# A nanobody against the helix and strand edge of a yeast UBX domain

A lone tryptophan sits on a helix of the UBX domain of *Saccharomyces cerevisiae* UBX domain-containing protein 7, close to a β-strand. This domain is the target, and the binder is a nanobody.

Target sequence: LHSSKCVLQIRMTDGKTLKHEFNSSETLNDVRKWVDVNRTDGDCPYSFHRGIPRVTFKDSDELKTLETLELTPRSALLL

Starting nanobody: QVQLVESGGGLVQAGGSLRLSCAASGFTVSNRPSGWYRQAPGKQRELVAAIGANGKIYYADFVKGRFTISRGNAKNTVYLQMNSLSVEDTAVYYCATLLDDPELGVLERYWGQGTQVTVSS

Predicted complex (target, then binder):
């Protein structure tokens, strides 16, 4: 019975970075909800990107957990 | 010096109401994302409500229209009006605001100390 955290650093389109600790059981959609309220770079639509390995996350990924997406324990994302 | 001070918690009967306040000093809340989180014993901290820099508002699904987040810019305070409280709402409620990290442009959540809300049946 392991519960782990996921620290995400999320670089916004203006070059500033959001840092937040999520539960590893939260989904990418939960991250999106958090980002949409906490972003400071405007309201333009975006996709999540990971640079290493290079991935652009798709709509089908939104209900997957951060653990399933292999973002734990710490990852960087771009908008 | 940056501070967030929560108040307004306490013991309330089910069906009752409480208004939580989060007074900020050392910065202004008017253009900063802020929110309320809660943590019940043995559970993970969860987002309750958030208000963005541009006034965009989010509520967690369990709120079901019972709570209202607002920002009082003249008083530099973030509020959470909680109505129709039930025992499942018993938790420590935390205010948080997104602030610049002293390191190069990283925005990180700054937390208050929390205020206990206890709902009795």

All structures and binding outcomes here come from computational prediction, and none has been measured at the bench. Each candidate is made from the baseline, the best design so far, and compared with it. Residues are numbered sequentially along each chain, not by an antibody scheme.

## The CDR1 and CDR2 side of the interface

The starting nanobody has no reliable placement on the target, so its contacts are unknown. The first candidate makes two CDR2 changes, Gly52→Val and Lys56→Tyr. It is a poorer predicted binder and is set aside. Its placement is also uncertain, and neither change can be singled out.

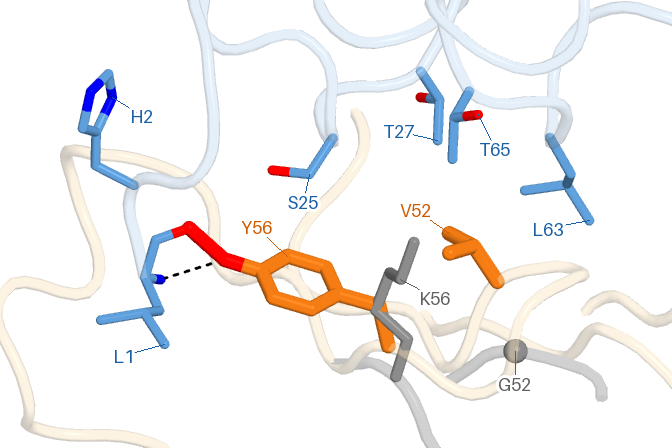
Gly52→Val and Lys56→Tyr, with the old binder overlaid on the new pose, old side chains in gray, new ones in orange, and target residues including Ser25, Thr27 and Leu63 in blue. Each close-up shows one of several predicted models, with close polar atoms joined by dashes; the text counts only contacts that most of the models share.

Next comes Pro33→Thr, in CDR1. The result is inferior by the score. No dependable contacts emerge to explain this, though proline's ring may help shape the loop.

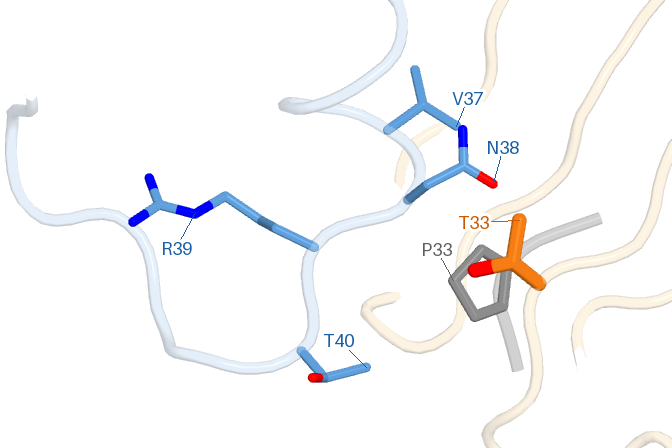
Pro33→Thr beside target Val37, Asn38, Arg39 and Thr40.

Pro33→His is then paired with Arg109→Trp in CDR3. This too is a poorer predicted binder, with no settled pose to show why, and the start remains the baseline.

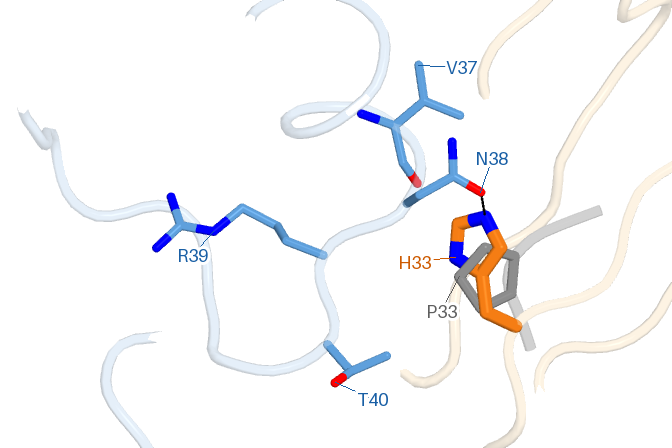
Pro33→His with target residues Val37 to Thr40.

Ala50→Ile and Ile51→Met alter neighboring hydrophobic residues in CDR2. Predicted binding is about unchanged and the placement is still unresolved, so neither is kept.

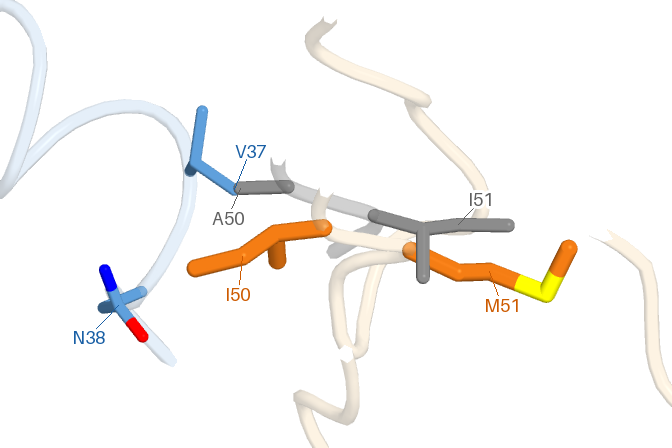
Ala50→Ile and Ile51→Met near target Val37 and Asn38.

Also in CDR2, Ala53→Glu adds a negative charge, while Lys56→Arg exchanges one positive group for another. This candidate is a better predicted binder and becomes the baseline. The nanobody now has a defined pose, with its Glu53 against target Thr40. Its Arg56 forms a salt bridge with target Asp43 and a hydrogen bond to the backbone of target Asp36. Arginine's branched tip plausibly suits that double role, but the gain belongs to the pair.

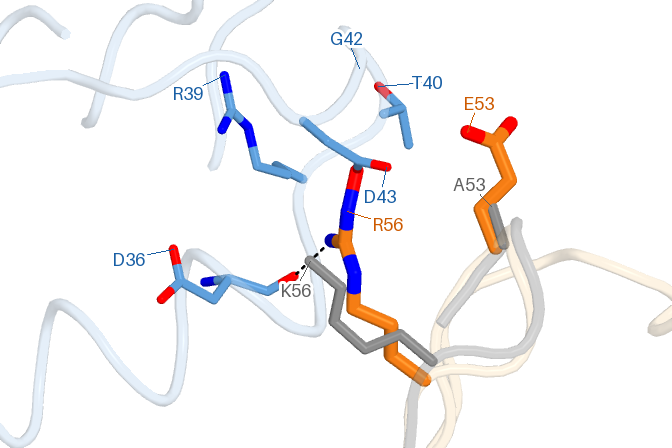
Ala53→Glu and Lys56→Arg with target Asp36, Thr40 and Asp43.

## Around the target helix

The following candidate combines Arg56→Lys with Leu107→Tyr in CDR3. Arg56 holds the links just described, while Leu107 rests on target Leu18 and makes backbone hydrogen bonds with target Thr17 and Lys19. The two designs are level by the score, so the baseline stays. Lys56 only grazes the helix, whereas Tyr107 keeps the strand contacts and adds target Lys16. A loss and a gain may cancel, or neither may matter much.

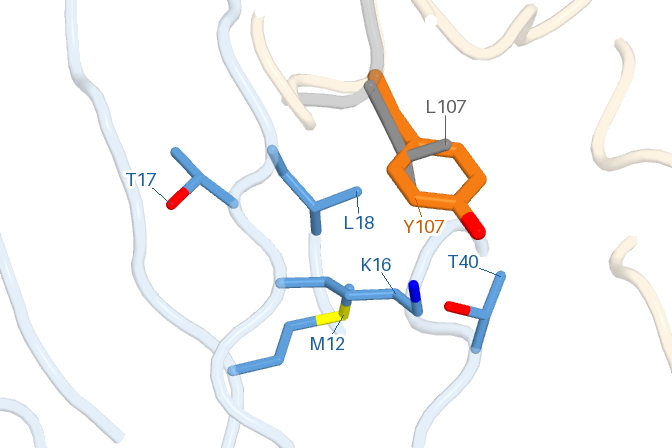
Leu107→Tyr beside target Lys16, Thr17 and Leu18.

Tyr58→Val shrinks a CDR2 side chain that lies across target Lys33 and Val37. The candidate is neither a better nor a poorer predicted binder, and is not kept. Valine reaches only Val37, and the salt bridge to target Asp43 disappears, while binder Gln44 shifts its contacts. An aromatic ring seems dispensable here.

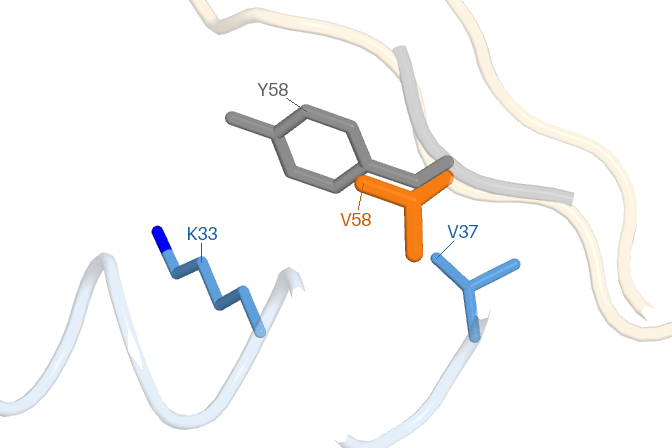
Tyr58→Val with target Lys33 and Val37.

Pro33→Ser and Ile57→Phe replace a proline touching target Asn38 and Thr40 and an isoleucine that hardly reaches target Val37. By the score this is a tie, and the baseline stands. Ser33 retains only the Asn38 contact, and Phe57 stays at the margin. Proline is apparently not essential in this background.

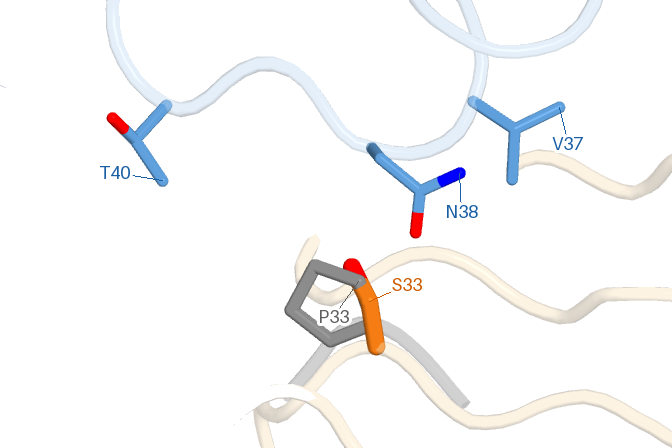
Pro33→Ser near target Val37, Asn38 and Thr40.

In CDR3, Arg109→Tyr replaces a residue that leans on target Trp34 and hydrogen-bonds to target Asn38. This single change gives a far better predicted binder and is carried forward. Tyr109 keeps a hydrogen bond to Asn38 while nestling against target His20, Trp34 and Asn38. Binder Tyr37 also gains a hydrogen bond to His20, although binder Glu108 loses its salt bridge with target Lys19. A rigid ring with a polar tip probably fills this space between strand and helix better than a flexible, charged chain.

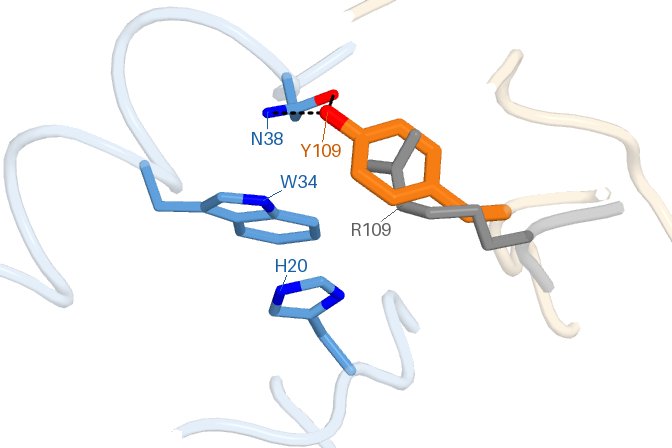
Arg109→Tyr among target His20, Trp34 and Asn38.

## The two flanks of the site

Gly105→Asn and Glu108→Asp act beside the target strand, where binder Gly105 makes a backbone hydrogen bond with target Thr17 and binder Glu108 touches target Lys19. The candidate is comparable by the score and is not adopted. Asn105 loses the backbone bond, while Asp108 forms a salt bridge with Lys19. Exposed charge pairs often contribute little because water competes for both partners, which may apply here.

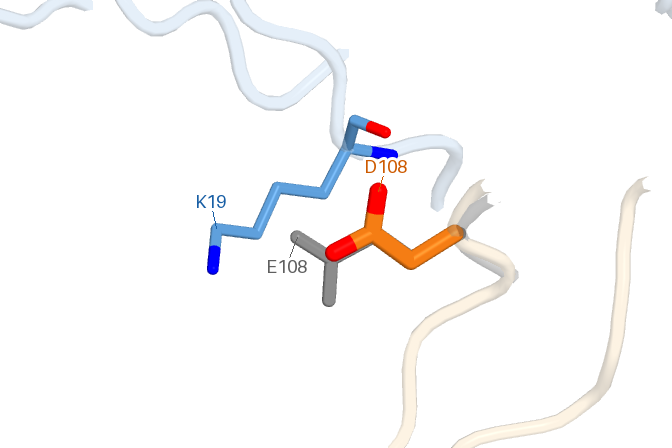
Glu108→Asp beside target Lys19.

On the CDR2 flank, Ala50→Val and Glu53→Tyr enlarge residues that contact target Val37 and Thr40, respectively. Predicted binding hardly moves, and both are dropped. Val50 still meets Val37, and Tyr53 spreads over target Arg39 and Thr40. This suggests that binder position 53 does not need a negative charge.

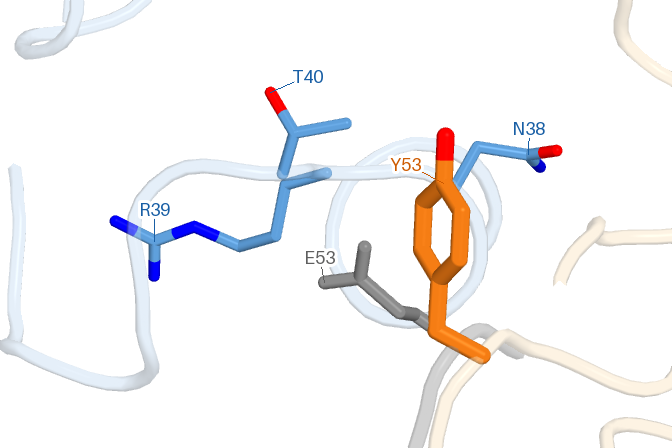
Glu53→Tyr with target Asn38, Arg39 and Thr40.

Gly52→Trp puts the largest side chain where the binder's glycine only brushes target Val37. The outcome is a far poorer predicted binder, which can no longer be placed reliably. There may be no room for the ring, or CDR2 may need glycine's backbone freedom. Either reading fits the earlier candidate containing Val52.

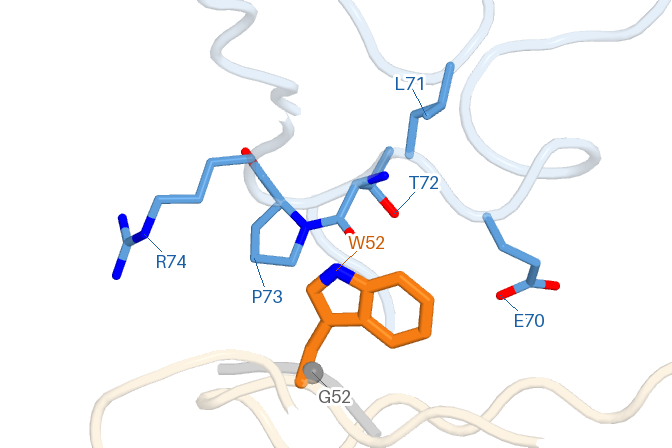
Gly52→Trp, with the old binder overlaid on the new pose, near target Glu70 to Arg74.

Back in CDR3, Val106→Trp enlarges a residue lying against target Lys19. It is equivalent by the score, so valine stays. The tryptophan covers target Gln9 and Thr17 as well as Lys19, a reminder that a wider footprint need not improve a prediction.

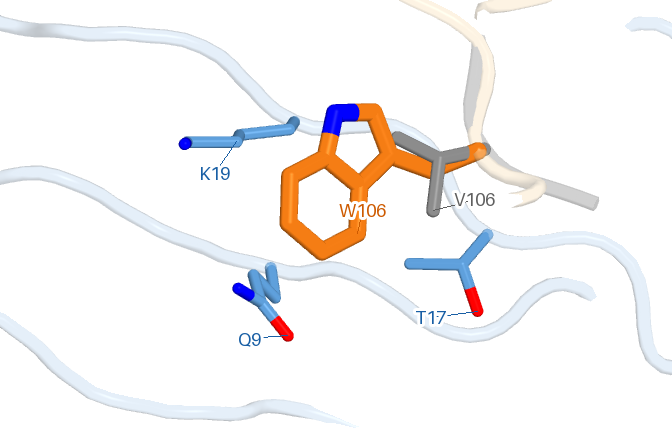
Val106→Trp with target Gln9, Thr17 and Lys19.

## The strand edge and the neighboring helix

Leu98→Ile and Gly105→Glu alter two CDR3 residues, one resting on target Leu18 and the other bonded to the backbone of target Thr17. This candidate is far inferior by the score and is discarded. It has no trustworthy pose to inspect. Isoleucine branches closer to the backbone and may fit badly, or the new charge may be unwelcome. Loss of glycine alone is a weaker explanation, since the candidate with Asn105 holds level.

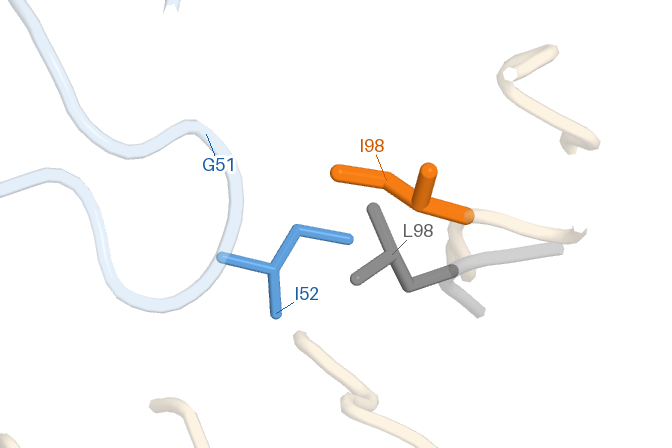
Leu98→Ile, with the old binder overlaid on the new pose, near target Gly51 and Ile52.

Arg56→Lys now appears together with Tyr109→Leu. In the baseline, Arg56 pairs with target Asp43, and Tyr109 sits among target His20, Trp34 and Asn38. A far poorer predicted binder results, and the baseline is retained. The pose becomes uncertain. Leu109 is the likelier cause, since Lys56 is tolerated in an earlier combination, though it is not tested alone. Unlike arginine and tyrosine, leucine has no side-chain group that can hydrogen-bond to Asn38.

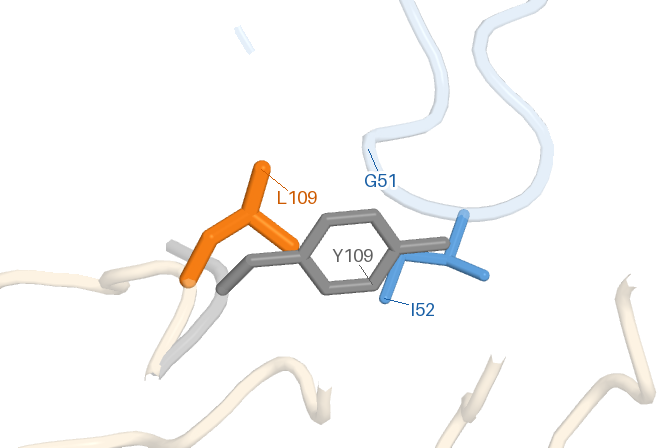
Tyr109→Leu, with the old binder overlaid on the new pose, near target Gly51 and Ile52.

Tyr58→Leu and Leu107→Tyr remove a ring from CDR2 and add one to CDR3. Binder Tyr58 touches target Lys33 and Val37, while binder Leu107 touches target Lys16 and Leu18 and pairs with the strand backbone. The candidate is slightly superior by the score and becomes the baseline. Both new residues keep the same partners, so the contacts do not explain the small gain.

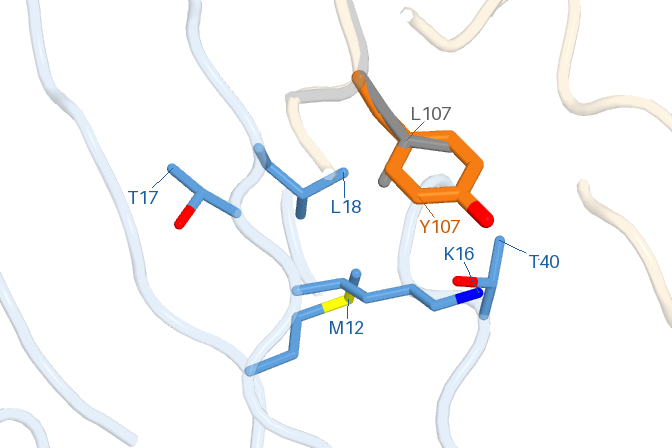
Leu107→Tyr with target Met12, Lys16, Thr17 and Leu18.

Val106→Thr and Tyr107→Asn put small polar side chains where the binder contacts target Lys19, Lys16 and Leu18. The candidate is about as good a predicted binder as the baseline, which stays. Thr106 touches target Thr17 instead of Lys19. Asn107 gives up Lys16 but keeps Leu18 and the backbone pairing, and adds a hydrogen bond to Thr17's backbone. The main chain probably matters more here than the side chain.

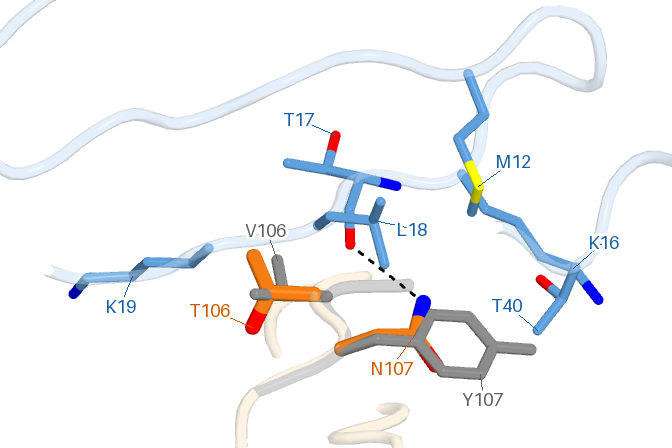
Val106→Thr and Tyr107→Asn along target Lys16 to Lys19.

## The interface as a whole

The best design carries Ala53→Glu, Lys56→Arg, Tyr58→Leu, Leu107→Tyr and Arg109→Tyr. It is a far better predicted binder than the start, with a confidently modelled interface.

Final nanobody: QVQLVESGGGLVQAGGSLRLSCAASGFTVSNRPSGWYRQAPGKQRELVAAIGENGRILYADFVKGRFTISRGNAKNTVYLQMNSLSVEDTAVYYCATLLDDPELGVYEYYWGQGTQVTVSS

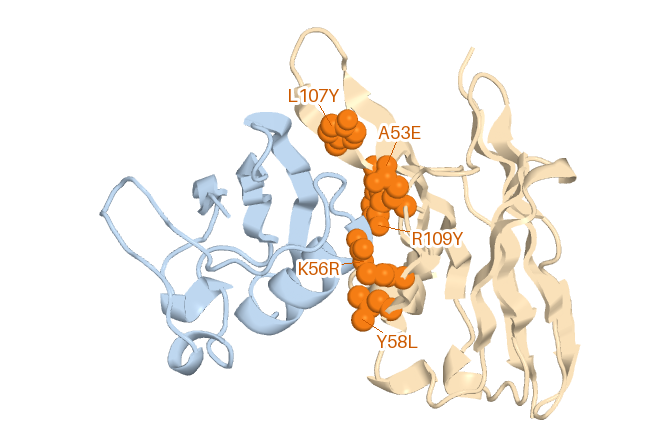
The final complex, with the target in pale blue, the binder in pale orange, and side chains that differ from the start as orange spheres.

The predictions most clearly favor tyrosine at binder position 109, where it meets target His20 and Trp34 and hydrogen-bonds to target Asn38. The nanobody's framework contributes too: its Tyr37 bonds to target His20 and Trp34, and its Gln44 and Arg45 to target Asn23.

Along the strand, the favored designs pair the backbone of binder residue 107 with target Thr17 and Lys19, and keep binder Leu98 against target Leu18. Side chains at binder positions 106 to 108 can vary. On the helix side, the predictions favor Glu53 with Arg56 in the binder, though neither is shown to be essential, and accept modest hydrophobic residues at 50 and 58 against target Val37.

They disfavor bulk at binder position 52, Ile98 combined with Glu105, and Leu109 combined with Lys56. The safest course they suggest is to keep the nanobody's Gly52, Leu98 and Tyr109 and preserve its backbone pairing with the strand.